Designing a minibinder for a ubiquitin-like domain-containing protein

The target is a ubiquitin-like domain-containing protein from Pentapetalae.

Target sequence: MVRIHVKHGEGSEQKEFLYDCASTSPIDEIATEISRISNLQTKIDRLILELEPRLELLHGDAKAASLLRALSEAKSYASKDQVVYNKPLSYHVLRNHIQALERELKAVSEFQELLGGIEFGGEDSSRLCWAGKVLDGSKRLCDYIGSNEKTKIVIKLQSTDSCPA

Starting binder sequence: SWMRRYEEVLREIEGMSPKERARRLEAFHKRVVEQMRKEGELNEELEELAERIWALVKKYRAQ

Modelled complex:
Amino acid sequence: MVRIHVKHGEGSEQKEFLYDCASTSPIDEIATEISRISNLQTKIDRLILELEPRLELLHGDAKAASLLRALSEAKSYASKDQVVYNKPLSYHVLRNHIQALERELKAVSEFQELLGGIEFGGEDSSRLCWAGKVLDGSKRLCDYIGSNEKTKIVIKLQSTDSCPA
Amino acid sequence: SWMRRYEEVLREIEGMSPKERARRLEAFHKRVVEQMRKEGELNEELEELAERIWALVKKYRAQ
Repeated sequence: MVRIHVKHGEGSEQKEFLYDCASTSPIDEIATEISRISNLQTKIDRLILELEPRLELLHGDAKAASLLRALSEAKSYASKDQVVYNKPLSYHVLRNHIQALERELKAVSEFQELLGGIEFGGEDSSRLCWAGKVLDGSKRLCDYIGSNEKTKIVIKLQSTDSCPA
Repeated sequence: SWMRRYEEVLREIEGMSPKERARRLEAFHKRVVEQMRKEGELNEELEELAERIWALVKKYRAQ
């Protein structure tokens, strides 16, 4: 499997994760999967920013403690530390964390007004950039990098109206 | 170093037309990409360099 080091965003807010795929994978499928993973990683980060300070004020509430545990588990999994540990992110694992957070959030009456704010719509279209080039969604990864399954590359996930250069 | 080679290419193209600059930079980009594929390990310096070179290729193609 080719290992892709995905980078999204700039500066201190840059998100990173690893994604593994066959060199024969269609570019449009890779873009879809990487975008889905990036969206869920971002959603967890926004939930952390919104909820952690508020949950620290509710020590002793059993439902708030349960939500904090679920948030901590999601934070640990979605962290860019997975890149340091050389572990790819799974869309399904991220989705399960999000679902657990949504269930726990519904149980905390203080946060019921936040439920509308945590439901994110679709994200803007994204494109894959490798070596400065926008990858053509109608092609396969091997059309760009060859068929060596031990290849490791950086891909930048960019909005459709910009790619570096 | 690859950054030194890049700086030498930038000096080399100073007297060229935009079309010739783009062709020279594209050739250098191809060499950097070939080196990236040979190394088997991620080399962030080469990845960033390839990105910089391609930005210039696009810039000069637009002129």

All structures and binding effects here come from computation rather than measurement.

1. Does the binder's E44Q variant bind the target less or more avidly than the starting design? Prediction: About equally avidly. E44, on the binder's third helix, forms a salt bridge with target K7, whereas neutral glutamine finds no steady partner. The bridge appears dispensable, and the starting sequence remains the working design.

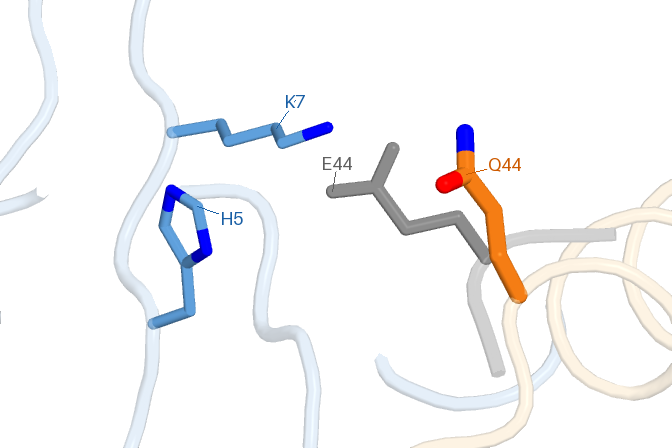
E44Q is shown near target H5 and K7, with the old side chain gray, the new one orange and target residues blue. Here and below, any dashes link polar atoms that lie close in one sampled model; the text counts only contacts that most of the models share.

2. Would one anticipate weaker binding from R37E, L42F, E44A and E47R together? Prediction: Yes, far weaker. In the working design, binder R37 rests on target I145, loop residue L42 on target K152, I153 and V154, and E47 on target V154. The variant cannot be placed reliably on the target, so neither the two charge reversals nor the other edits can be singled out.

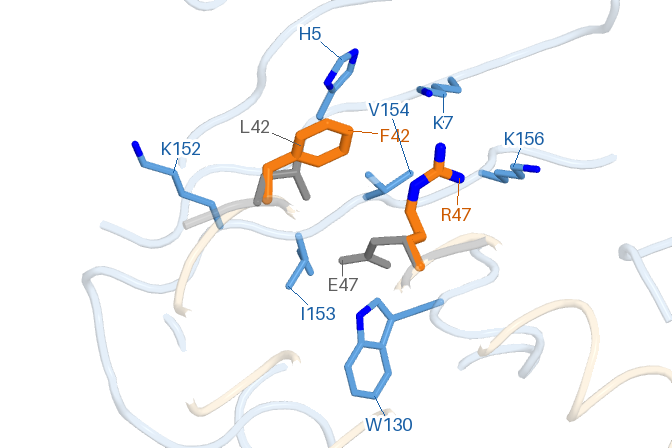
L42F and E47R are overlaid on the earlier pose, near target K152, I153 and V154.

3. Is the combination R37Y, G40Y, L42R and E44G harmful or helpful to the complex? Prediction: Very harmful. Binder G40 only grazes target K150 and K152, while L42 lies against the adjoining strand. No dependable binding arrangement emerges. Losing a flexible loop glycine and putting charge in place of leucine are plausible causes, though neither is tested alone.

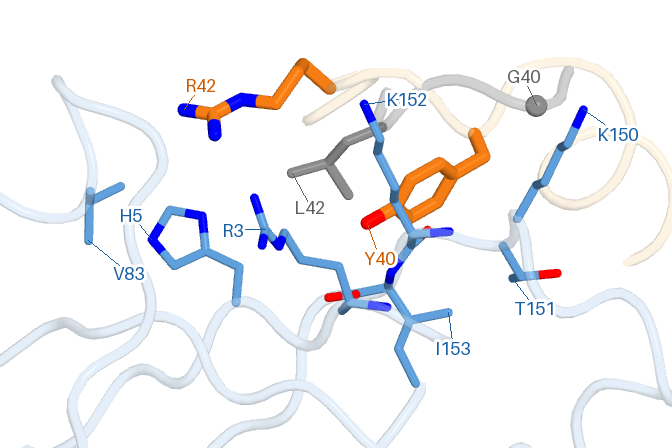
L42R and G40Y are overlaid on the earlier pose, near target K150, K152 and I153.

4. Can you tell whether the V33I variant binds less or more avidly than the working design? Prediction: Just about as avidly. From the binder's second helix, valine and isoleucine both press against target W130. Either branched hydrophobic side chain seems to suit that aromatic surface, and V33 stays.

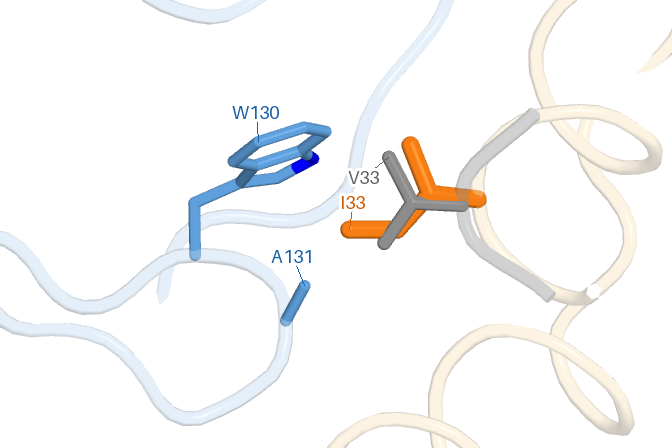
V33I is shown beside target W130 and A131.

5. Should we expect R37Y alone to weaken binding? Prediction: Yes, weaker binding is expected. Arginine reaches from the second helix to target I145, but with tyrosine the binder's placement becomes uncertain. A long, flexible, positive side chain may fit here better than a rigid ring.

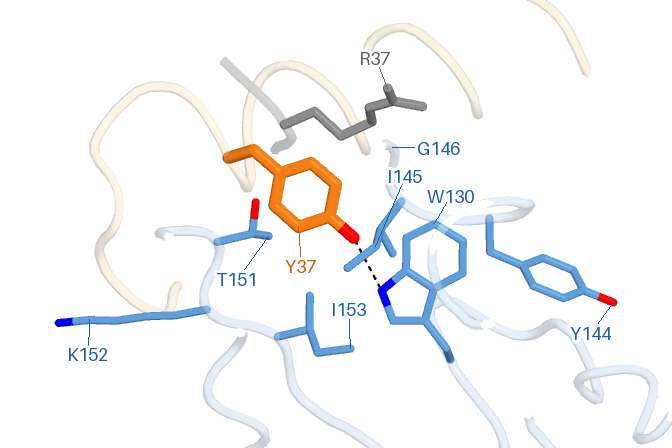
R37Y is shown with target Y144, I145 and G146.

6. Do H29Y, M36D, E51Y and W54D together harm or help the complex? Prediction: They harm it greatly. Binder H29 ordinarily hydrogen-bonds to the backbone of target A131, M36 meets target W130, E51 pairs with target K156, and W54 covers target G132 and K133. The variant's contacts cannot be trusted. Aspartate is a poor substitute for hydrophobic packing, but changing the two polar partners could matter too.

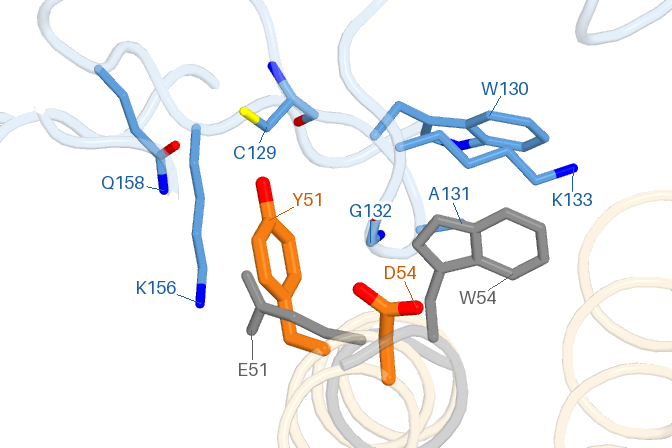
E51Y and W54D are shown near target G132, K133 and K156.

7. Does the variant with E47M and A50W bind less or more avidly? Prediction: Far less avidly. In the working design, E47 touches target V154 and little A50 sits against target A131. The variant settles into no convincing position. Tryptophan may be too large for alanine's space, although its effect cannot be separated from the methionine's.

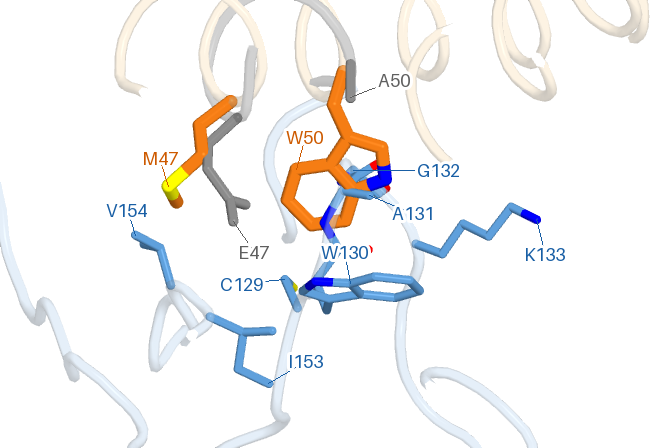
E47M and A50W are overlaid on the earlier pose, near target A131 and V154.

8. Would one anticipate the E44T variant binding less well? Prediction: No, comparable binding is anticipated. Threonine gives up the salt bridge to target K7 and makes no lasting contact in return. As with glutamine, that loss seems to cost little. The working design is still the starting sequence.

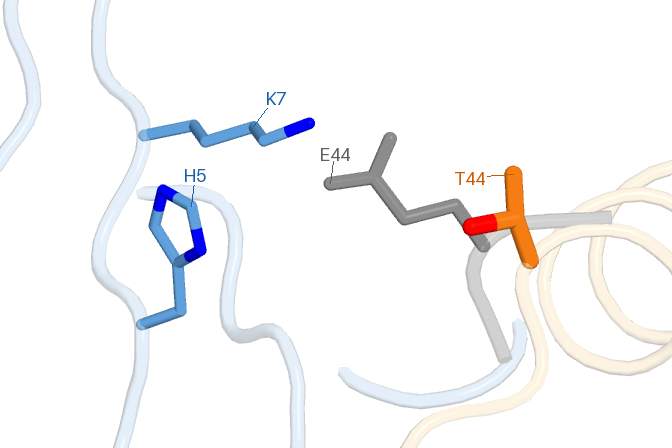
E44T is shown near target H5 and K7.

9. Is the pair E44Y and W54M harmful or helpful? Prediction: Helpful. In place of the bridge to target K7, binder Y44 hydrogen-bonds to target H5 and lies against both H5 and V154. Binder M54 keeps tryptophan's contact with target G132 but loses K133. Tyrosine's broad ring and hydroxyl offer a plausible explanation, though the edits are not separated. Both enter the working design.

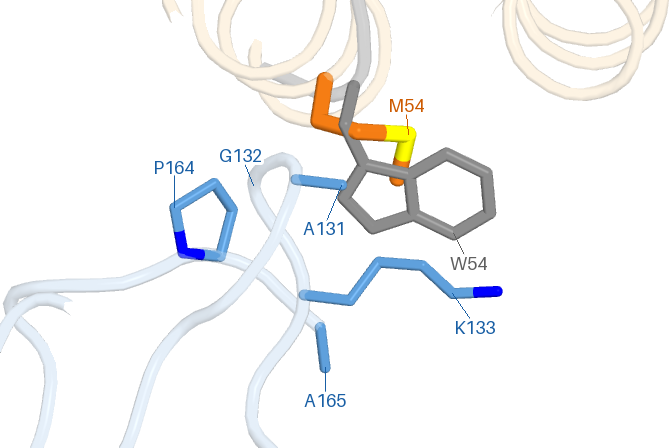
W54M is shown beside target G132 and K133.

10. With Y44A, E47H, M54I and R61M, is binding less or more avid than in this new working design? Prediction: Less avid. Alanine loses tyrosine's contacts with target H5 and V154. Binder H47 still touches V154 but lacks the hydrogen bond that E47 now makes to its backbone. Binder I54 retains target G132, and position 61 has no steady partner either way. Losing the tyrosine may contribute, as may placing a ring at 47.

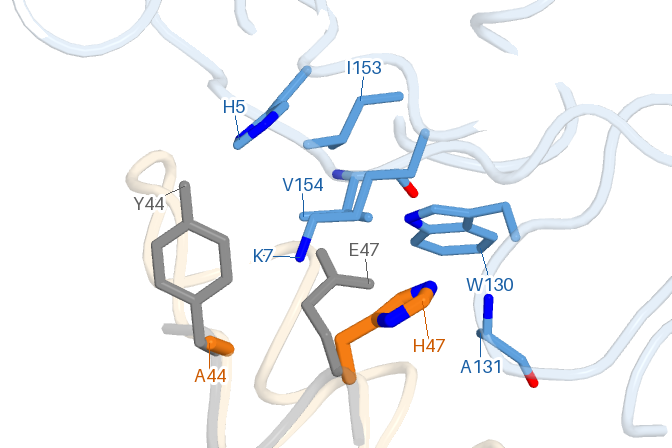
E47H and Y44A are shown with target H5 and V154.

11. Would you expect N43S to weaken binding? Prediction: No, similar binding is expected. Neither asparagine nor serine at this binder loop position engages the target consistently, which probably explains the indifference. N43 stays.

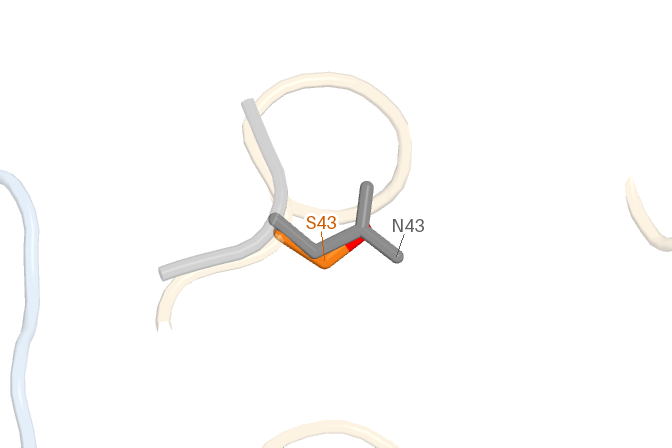
N43S is shown with no target residue close enough to draw.

12. Are E20Q and E47V together harmful or helpful? Prediction: Neither; roughly neutral. Binder position 20 has no regular target contact before or after. Valine at 47 preserves the packing against target V154 without glutamate's hydrogen bond to the backbone, suggesting that a compact hydrophobic group can serve instead. Neither edit is kept.

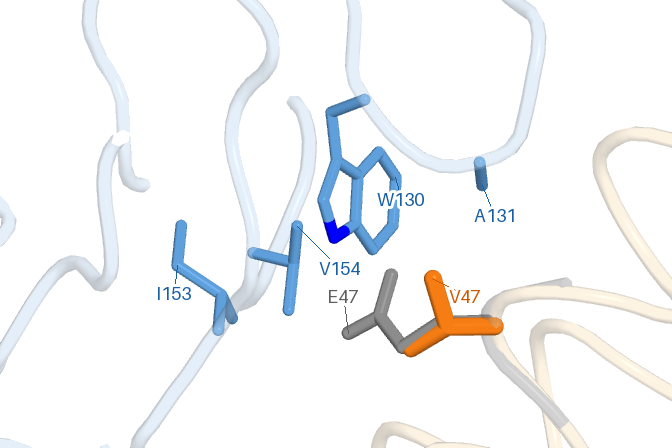
E47V is shown near target I153 and V154.

13. Can you say whether the E47Y variant binds less or more avidly? Prediction: Less avidly. Tyrosine touches target V154 and reaches K156, but the hydrogen bond to the V154 backbone disappears. Since valine also lacks that bond without evident cost, the ring's bulk or shape is the likelier problem. Touching more of the target need not mean fitting it better.

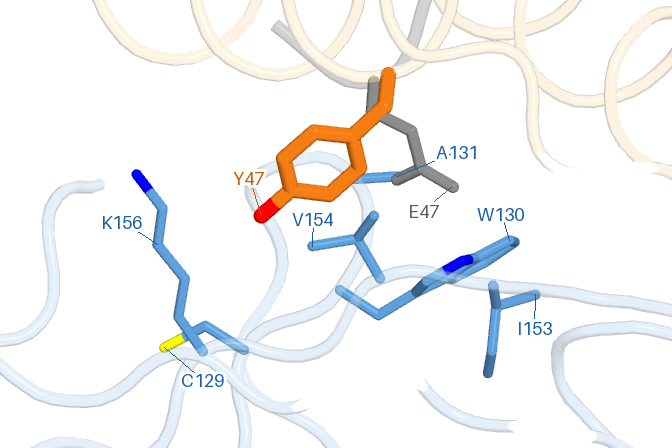
E47Y is shown beside target V154 and K156.

14. Should one anticipate poorer binding from M54W with K58E? Prediction: No, it should be comparable. Restored W54 regains target K133 alongside G132, while E58 loses lysine's contact with target P164. These changes may offset each other, or each may matter little. The working design retains M54 and K58.

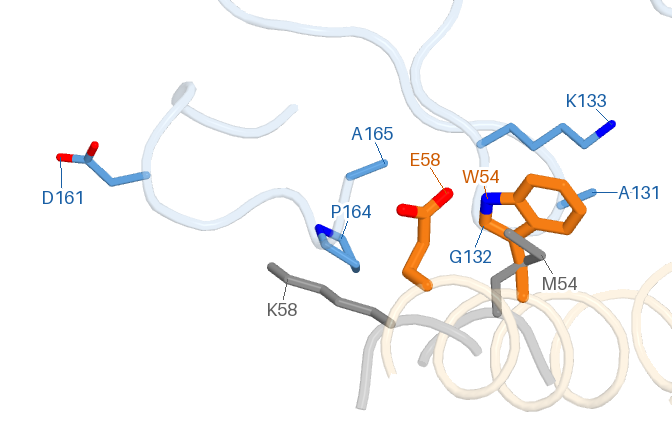
M54W and K58E are shown with target G132, K133 and P164.

15. Is L42Y harmful or helpful to the complex? Prediction: Helpful. From the binder's loop, tyrosine keeps leucine's contacts with target K152 and I153 and trades V154 for H5. Elsewhere, binder E41 gains packing and a salt bridge with target K152, and binder M36 meets target A131. The benefit may come from how the loop settles as much as from the ring itself. Y42 joins the working design.

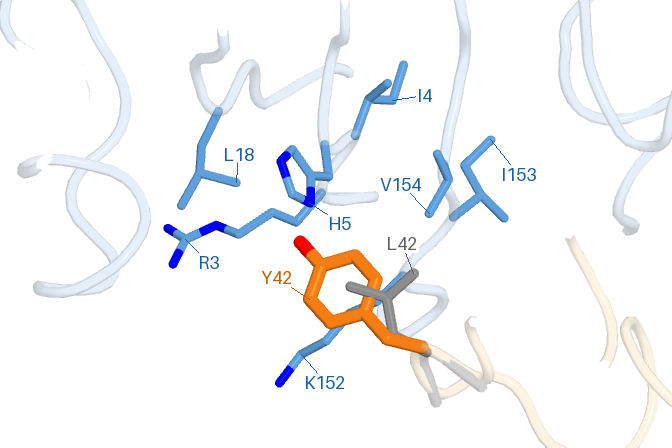
L42Y is shown among target H5, K152, I153 and V154.

16. Does the R61M variant bind less or more avidly than the updated working design? Prediction: About equally avidly. Near the end of the binder's third helix, neither arginine nor methionine holds on to the target, so the added hydrophobic character apparently has nothing to work with. R61 stays.

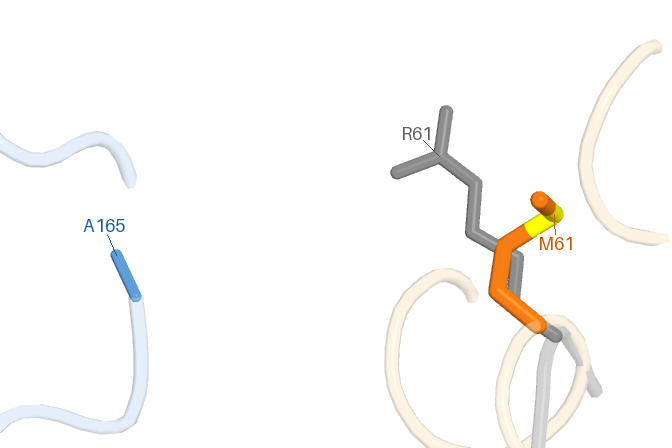
R61M is shown near target A165.

17. Would one anticipate weaker binding with Y42L, N43S, Y44L and M54W? Prediction: Yes, much weaker. Binder L42 shifts from target H5 back to V154, and L44 merely brushes V154, so neither position reaches H5. Binder E41 also loses its bridge to target K152, although W54 recovers target K133. Because N43S and M54W appear in earlier neutral variants, suspicion falls on removing both tyrosines at once.

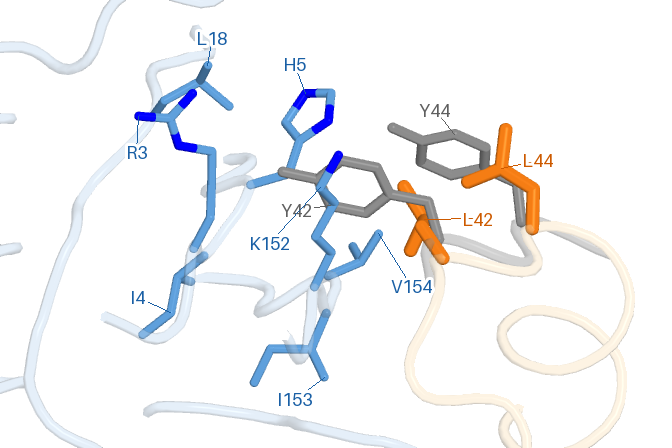
Y42L and Y44L are shown with target H5, K152 and V154.

18. Is the set E20Q, Y42L, E47I and K58N harmful or helpful? Prediction: Helpful. This time binder L42 keeps tyrosine's partners, target H5, K152 and I153, and the E41 salt bridge survives. Binder I47 offers target V154 a branched hydrophobic surface in place of glutamate and its hydrogen bond, while Q20 and N58 make no stable contact. Binder E51 gains target A131 as M36 loses it, and Y44 stops packing against target H5. These mixed changes do not identify a cause, and all four edits are kept.

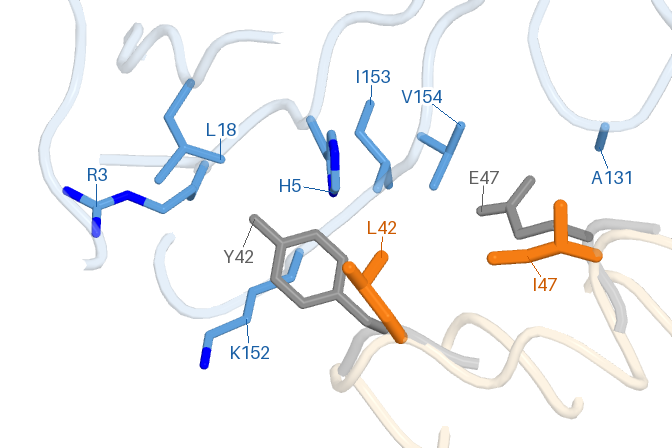
Y42L and E47I are shown with target H5, K152, I153 and V154.

Variant 18 is the best design overall. It differs from the start by E20Q, E44Y, E47I, W54M and K58N, and it is predicted to bind far better, with a confidently modelled interface.

Final binder sequence: SWMRRYEEVLREIEGMSPKQRARRLEAFHKRVVEQMRKEGELNYELIELAERIMALVNKYRAQ

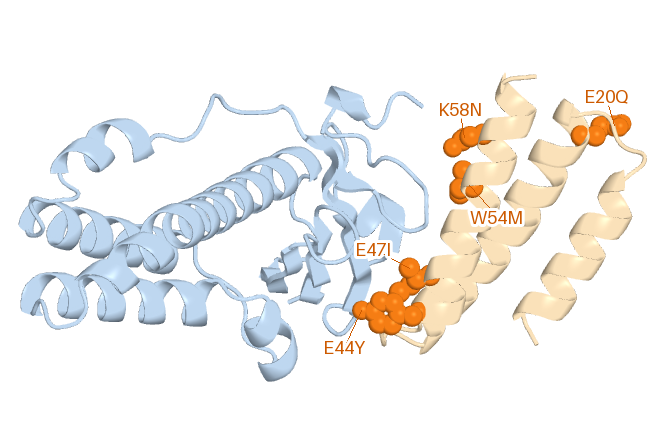
The final complex is shown with the target pale blue, the binder pale orange and the side chains that differ from the start as orange spheres.

What, then, does this target want from a binder? Along the target strands bearing H5 and K152 to V154, the predictions favor leucine or tyrosine at binder position 42 and tyrosine at 44, which rests on V154 in the final model. Position 47 accepts glutamate or a branched hydrophobic residue, with isoleucine in the best design. Around this packing, binder E41 and E51 pair with target K152 and K156, and binder G40 makes a backbone hydrogen bond with K152.

Against the target loop from W130 to K133, the favored design presents hydrogen-bonding H29, hydrophobic V33, small A50 and M54, with isoleucine tolerated at 33 and apparently tryptophan at 54. Binder R37 reaches target I145 and the backbone of Y144. Binder positions 20, 43 and 61 seem to contribute little directly.

The predictions argue against tyrosine at 37 or 47. Less certainly, because the evidence comes from combined edits, they also disfavor bulk at 40 or 50, charge at 36, 42 or 54, and exchanging Y44 for alanine or leucine.